# A helical minibinder against an LCCL domain-containing protein

A tryptophan stands at the start of a helix in the target, an LCCL domain-containing protein from the fungal family Elsinoaceae. This helix and a nearby glycine-rich loop and strand form the site for a 63-residue minibinder. All structures and binding effects are computational predictions, with no experimental measurement behind them.

Target sequence, possibly one domain of the protein: MAVPAGTSVRQLGTLPGSFEFNKKLSDSDDKMLDLQGIGWIMRQAIKHSGVTLNIHSKTDDKGVFHLDIEQIASGGYKNWEYRPMDWEVQQKEDGAYGQIKLKSRFVDASEIGNGFLKNGFSGEVINTYSESVGLKGDQWQADQVWGIETVDGGPHYTRHIHFTRGNEVLDIRKVYDFKPTA

Starting binder: MDEAVLEVLELWKKIAEEVYRYIKENPDPDPEEVLEILEELRDFMRKNIKSVKEQLEEEEEEQ

Co-folded model of the target and the binder:
Amino acid sequence: MAVPAGTSVRQLGTLPGSFEFNKKLSDSDDKMLDLQGIGWIMRQAIKHSGVTLNIHSKTDDKGVFHLDIEQIASGGYKNWEYRPMDWEVQQKEDGAYGQIKLKSRFVDASEIGNGFLKNGFSGEVINTYSESVGLKGDQWQADQVWGIETVDGGPHYTRHIHFTRGNEVLDIRKVYDFKPTA
Amino acid sequence: MDEAVLEVLELWKKIAEEVYRYIKENPDPDPEEVLEILEELRDFMRKNIKSVKEQLEEEEEEQ
């Protein structure tokens, strides 16, 4: 379902409900996952799983806005994404992706230079950048814009991903459905 | 407990069907590639079992 009209990206963590990945409206991420080193079995598991995001937000003692995102998939998988919106590089060990560096911020969509990343958005969006660390051969890079855009006649939470590894370049849009608390 | 186990079993059934189809539709599969898929499946199943065990332990601690 769509989010309520007028929902901003700052409200993603306060809406009463969750977000479910919409496979039908989304681009396949299978090749990106392969290039990120995710094995064939796990990619089959992802294809057959639902993915739910539980999004929370807070402002810390220093005034920094945080998005805390719980990602839930079939088979008992849970993963937490902790994103301070301060554009400061963090490095973490991710169970699926290995060592990564990431940073996140709020920006106006007009400041996004990449046409695919900003297409469909207006006003404030989330920009998040990540890259692999320490892989043999090329590292991958993923530049993302998360926002609210019109899909299928209504506002939806989406993520646009510009992914690179070596000579591979992929543009992927992921669409999420809002599931309000009953 | 039964719901968590059944969810994992349903996922394993679907993955097993994908593995079977991959091998059956490939008339001359590379044995090393097939072995790698099977070893990855083993590791995936171990992670699923670990997740079920952690779920069970959390339920016991809350009681």

Two binder helices lie across the target's helix, which includes W40, I41, M42, Q44, A45 and H48, and reach its S74, G75 and G76. Each trial mutates the binder and is compared with the parent, the best design so far.

## The second helix

In trial 1, F44Y leaves predicted binding about the same. Either ring rests on the target's I41, M42 and A45, and the added hydroxyl finds no hydrogen-bond partner there.

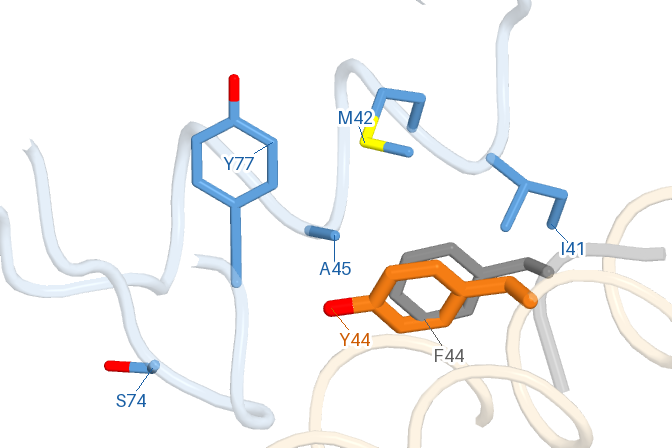
F44Y beside target I41, M42 and A45, with the old side chain gray, the new one orange and target residues blue. These views use one predicted model apiece and draw its polar contacts as dashes; only those that persist from model to model count as bonds in the text.

Trial 2, I37L, also has little predicted effect. Leucine covers target W40 and I41 as isoleucine does, suggesting that this hydrophobic patch accepts either branching pattern.

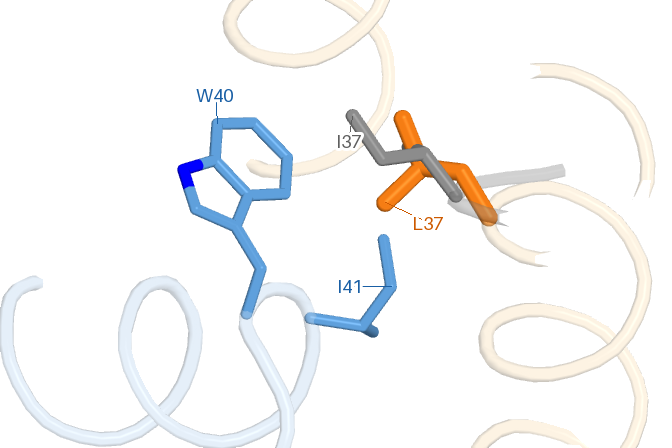
I37L with target W40 and I41.

K47P, in trial 3, is predicted to impair binding. Neither residue holds a steady contact with the target, so the cause is probably internal: proline lacks a backbone NH and tends to disrupt helices. The starting design remains the parent.

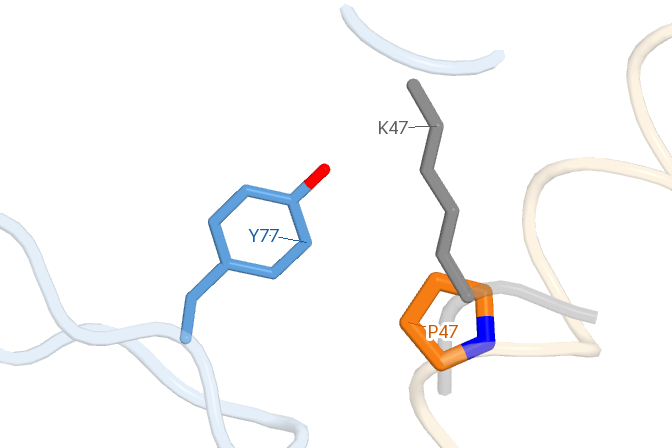
K47P with target Y77.

## Along the target helix

In trial 4, E18D is predicted to boost binding. Glutamate lies against target Q44 and hydrogen-bonds to H48. Aspartate keeps both interactions and also packs against H48, perhaps because its shorter chain fits more closely beside the ring. This design becomes the parent.

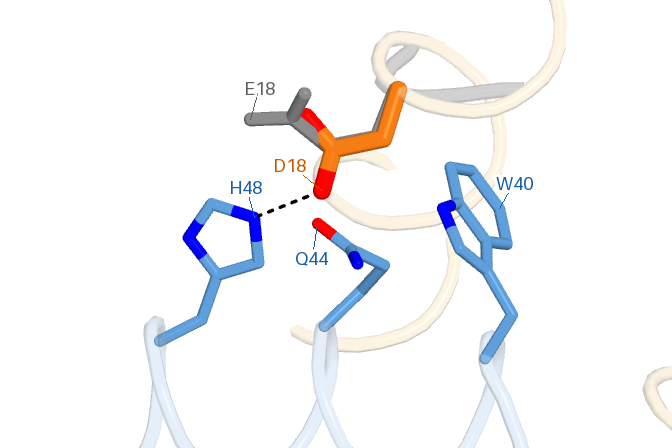
E18D with target W40, Q44 and H48.

Trial 5 repeats I37L on the new parent, with no appreciable change in predicted binding. The contacts with target W40 and I41 again persist, and isoleucine stays.

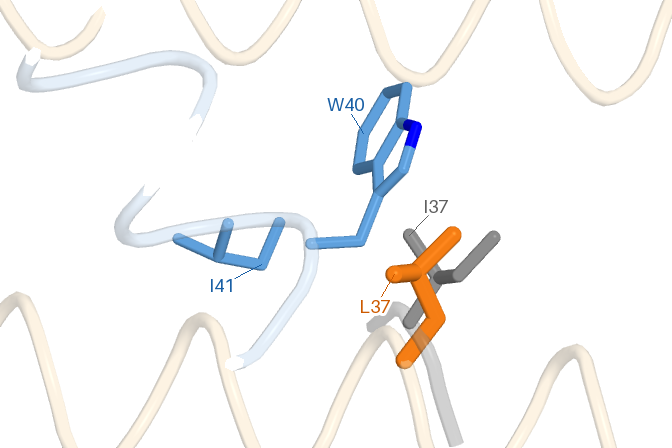
I37L beside target W40 and I41.

Predicted binding holds level with K14N in trial 6. Asparagine touches target H48 as lysine does, and binder I15 picks up target Q44. The lysine's charge seems dispensable, but the mutation is not adopted.

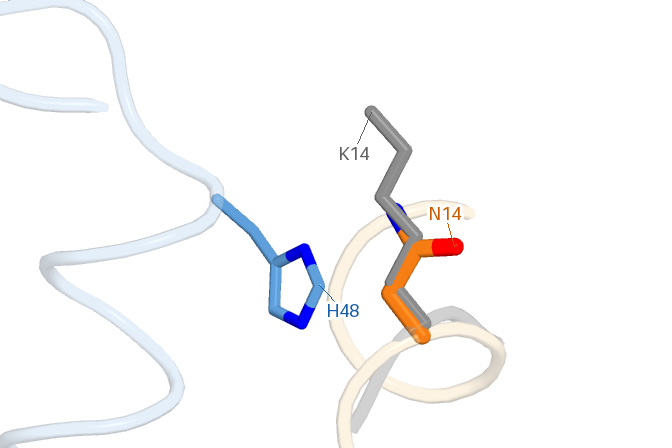
K14N with target H48.

## Around the tryptophan

In trial 7, E40L is predicted to diminish binding sharply. The binder's glutamate lies against target G39 and I41 and hydrogen-bonds to the backbone of W40, I41 and M42. The first turn of a helix exposes NH groups and carries a partial positive charge, so a carboxylate is well suited to cap it. Leucine cannot do this and touches only I41, while binder I37 loses its hold on target W40 and I41.

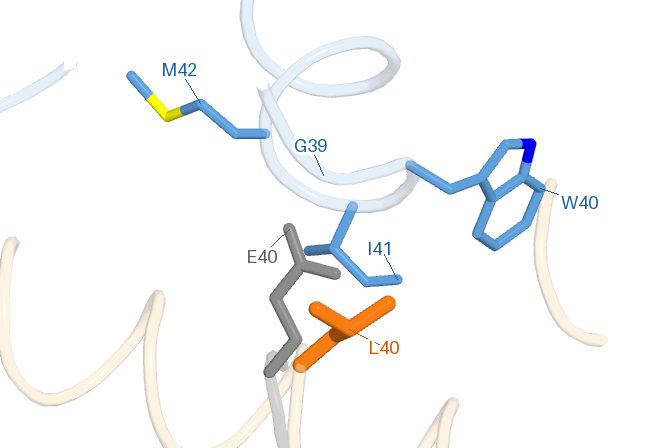
E40L with target G39, W40, I41 and M42.

Trial 8 combines I15V + L41F + S51N, and predicted binding is stronger. V15 retains target I41 and A45 and adds Q44, while F41 takes over leucine's contact with target I41. Where the parent's serine only grazes target G75 and G76, N51 hydrogen-bonds to the backbone of both. Binder F44 and K47 also gain contact with target Y77. No single mutation can be credited, and all three pass into the new parent.

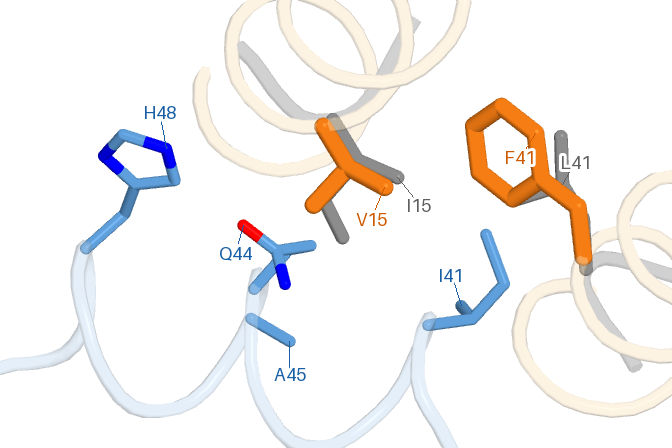
I15V and L41F with target I41, Q44, A45 and H48.

V19I + R21D + E25D, in trial 9, makes little difference to predicted binding. The larger I19 extends from target W40 to I41, while binder positions 21 and 25 form no lasting target contact before or after. The parent is unchanged.

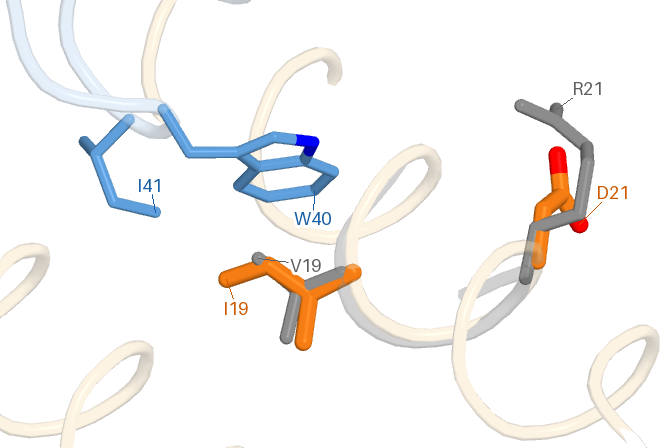
V19I and R21D with target W40 and I41.

In trial 10, V15I + V19I + I37L gives predicted binding comparable to the parent's. I15 gives up target Q44, I19 adds I41, and L37 keeps W40 and I41, while binder D18 gains W40. The surface appears tolerant of similar aliphatic residues, and none is carried forward.

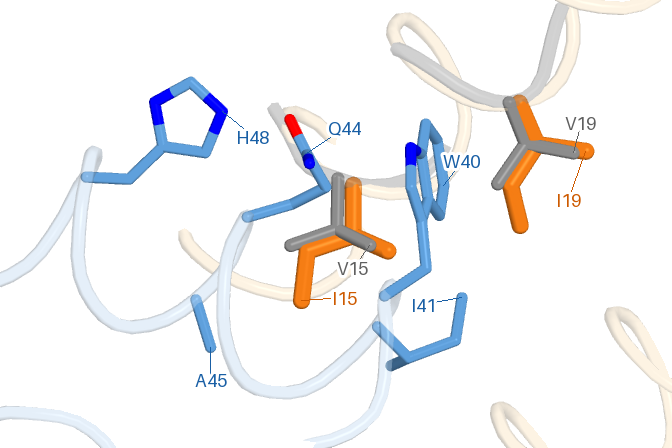
V15I and V19I with target W40, I41, Q44 and A45.

With E40Y in trial 11, predicted binding is much weaker. Tyrosine lies on target I41, M42 and A45 but makes none of glutamate's backbone hydrogen bonds. Binder L11 gains target H48, whereas binder E7, V15 and F41 lose target S74, Q44 and I41, respectively. Aromatic packing seems a poor substitute for the cap.

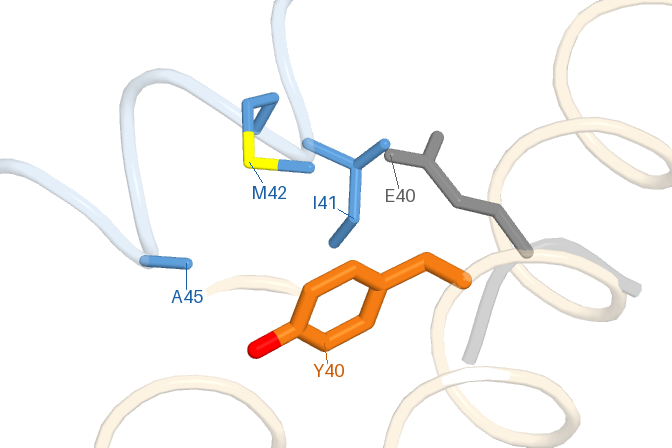
E40Y with target I41, M42 and A45, the old binder laid onto the new pose.

Trial 12, E40N + F41L + N51S, is predicted to impair binding. N40 touches target I41 without capping the helix, and L41 preserves the contact with I41. S51 bonds to the backbone of target G76 but not G75, and binder K47 leaves target Y77. Loss of the cap is a plausible cause, although the two reversions may contribute.

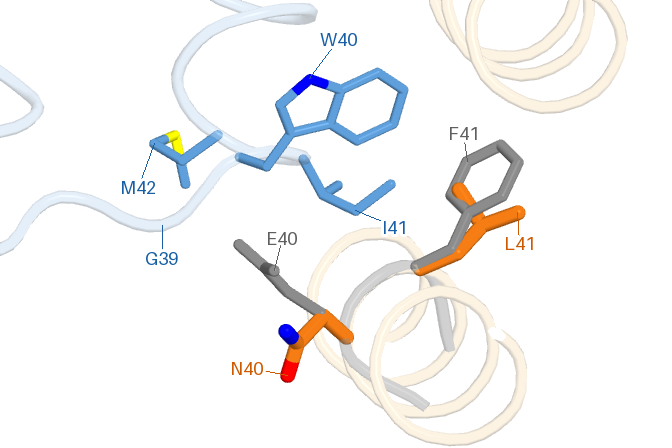
E40N and F41L with target G39, W40, I41 and M42.

## Between the helix and the glycine-rich loop

L11V is predicted to diminish binding in trial 13. Leucine spans target A45 and S74, whereas valine reaches only S74, and binder N51 loses its hydrogen bond to target G75. Bridging helix and loop probably requires the longer side chain.

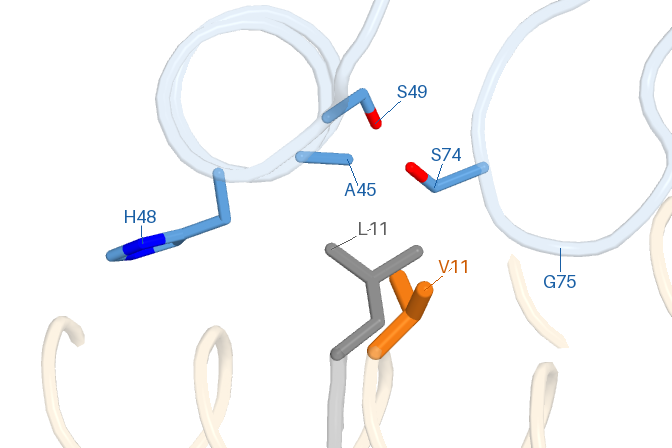
L11V with target A45, S74 and G75.

In trial 14, N48I yields weaker predicted binding. The binder's asparagine hydrogen-bonds to the backbone of target G75, which isoleucine can only lean against. Binder E7 also loses target S74, and F44 loses M42 and Y77. The amide may therefore help seat its neighbours.

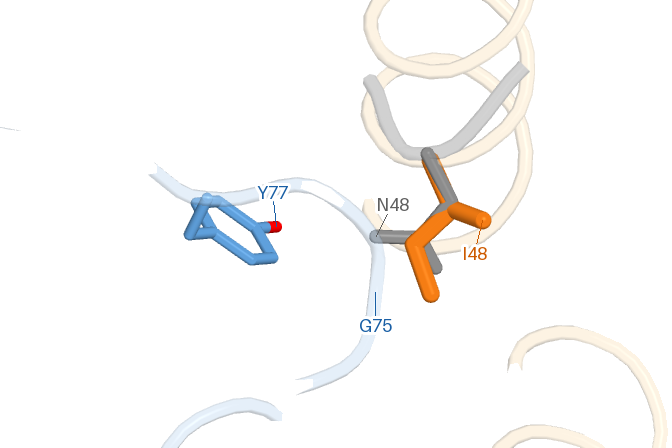
N48I with target G75 and Y77.

## Across both binder helices

E40W + F44Y + Q55Y, in trial 15, is predicted to impair binding severely. The complex cannot be modelled reliably, so the new contacts are unknown. In the parent, E40 caps the target helix, F44 covers target I41, M42, A45 and Y77, and Q55 just brushes G76. Removal of the cap is the leading suspect, given the other substitutions at that position, but it is not isolated here.

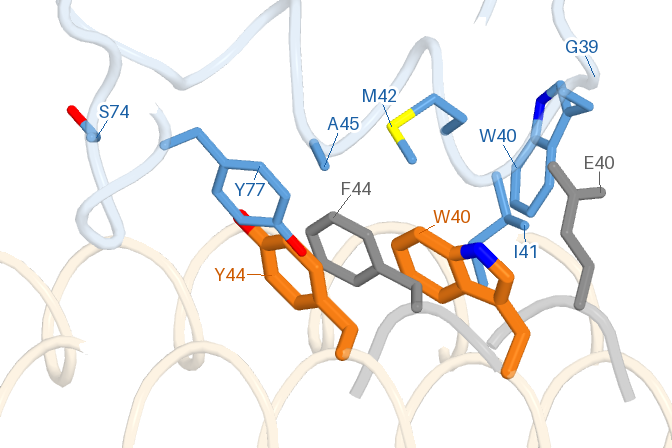
E40W and F44Y with target W40, I41, M42, A45 and Y77.

Trial 16 returns to K14N, and predicted binding is again essentially unchanged. Both side chains meet target H48, and lysine is retained.

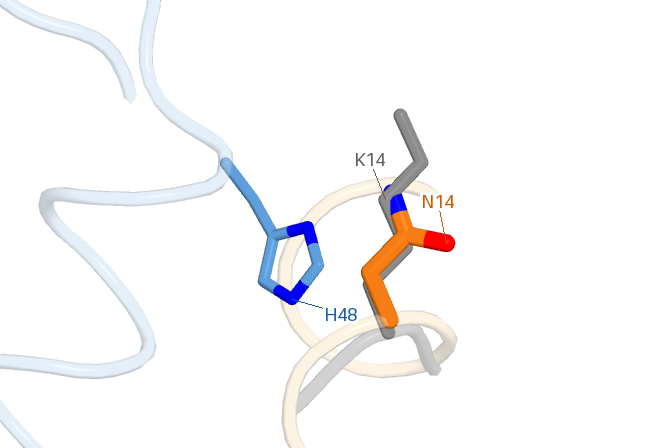
K14N beside target H48.

Predicted binding is far weaker for V15S + F41M + E58D in trial 17. No dependable placement of the binder emerges. In the parent, V15 sits on target I41, Q44 and A45, F41 meets I41, and E58 only skims K78. A small polar serine may undermine the hydrophobic centre, though the effects of the three mutations cannot be separated.

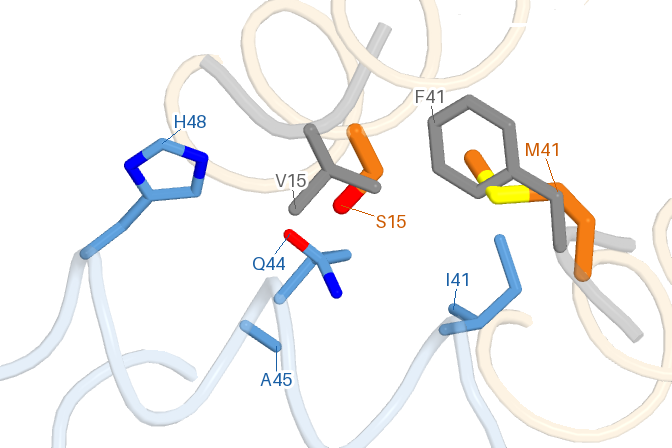
V15S and F41M with target I41, Q44 and A45.

In trial 18, N51F neither boosts nor diminishes predicted binding appreciably. Phenylalanine replaces asparagine's hydrogen bonds with packing on target G75 and G76, and binder E7 gains a bond to the G75 backbone. These gains may offset the loss, and the parent keeps N51.

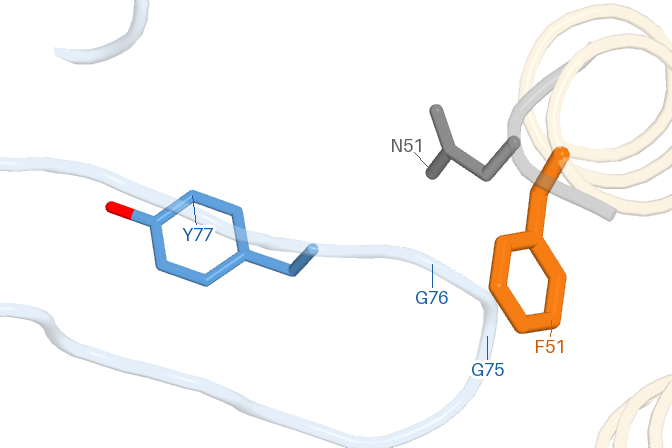
N51F with target G75, G76 and Y77.

## What the target wants

The best design is that of trial 8, carrying I15V + E18D + L41F + S51N. It has a confidently modelled interface and is predicted to bind more strongly than the starting design.

Final binder: MDEAVLEVLELWKKVAEDVYRYIKENPDPDPEEVLEILEEFRDFMRKNIKNVKEQLEEEEEEQ

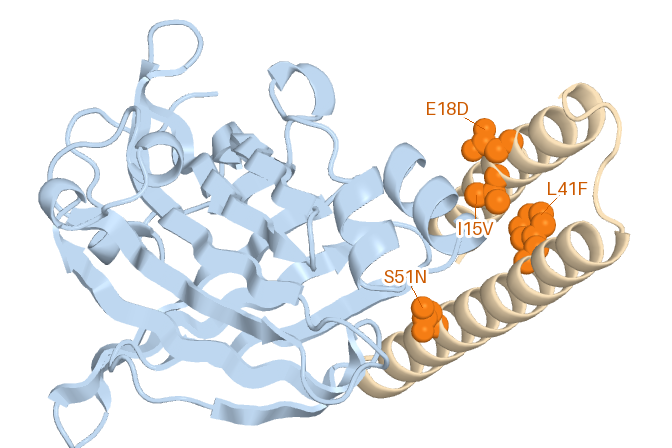
The final complex, with the target pale blue, the binder pale orange and side chains that differ from the start as orange spheres.

The predictions most clearly favor glutamate at binder position 40, capping the target helix at the backbone of W40, I41 and M42. Around it, they favor hydrophobic residues at binder positions 15, 19, 37 and 41 and an aromatic ring at 44, covering the target's W40, I41, M42 and A45. Conservative exchanges in this patch appear well tolerated.

Toward the edges, the predictions prefer aspartate to glutamate at binder position 18, against target H48. They also favor leucine at 11 to bridge target A45 and S74, and asparagine at 48 to bond to the G75 backbone. Binder positions 14 and 51 are more permissive, accepting asparagine and phenylalanine, respectively.

The changes to avoid in the binder are replacing E40, shortening L11, exchanging N48 for a nonpolar residue and placing proline within the second helix. Less certainly, the predictions also argue against a small polar residue at position 15.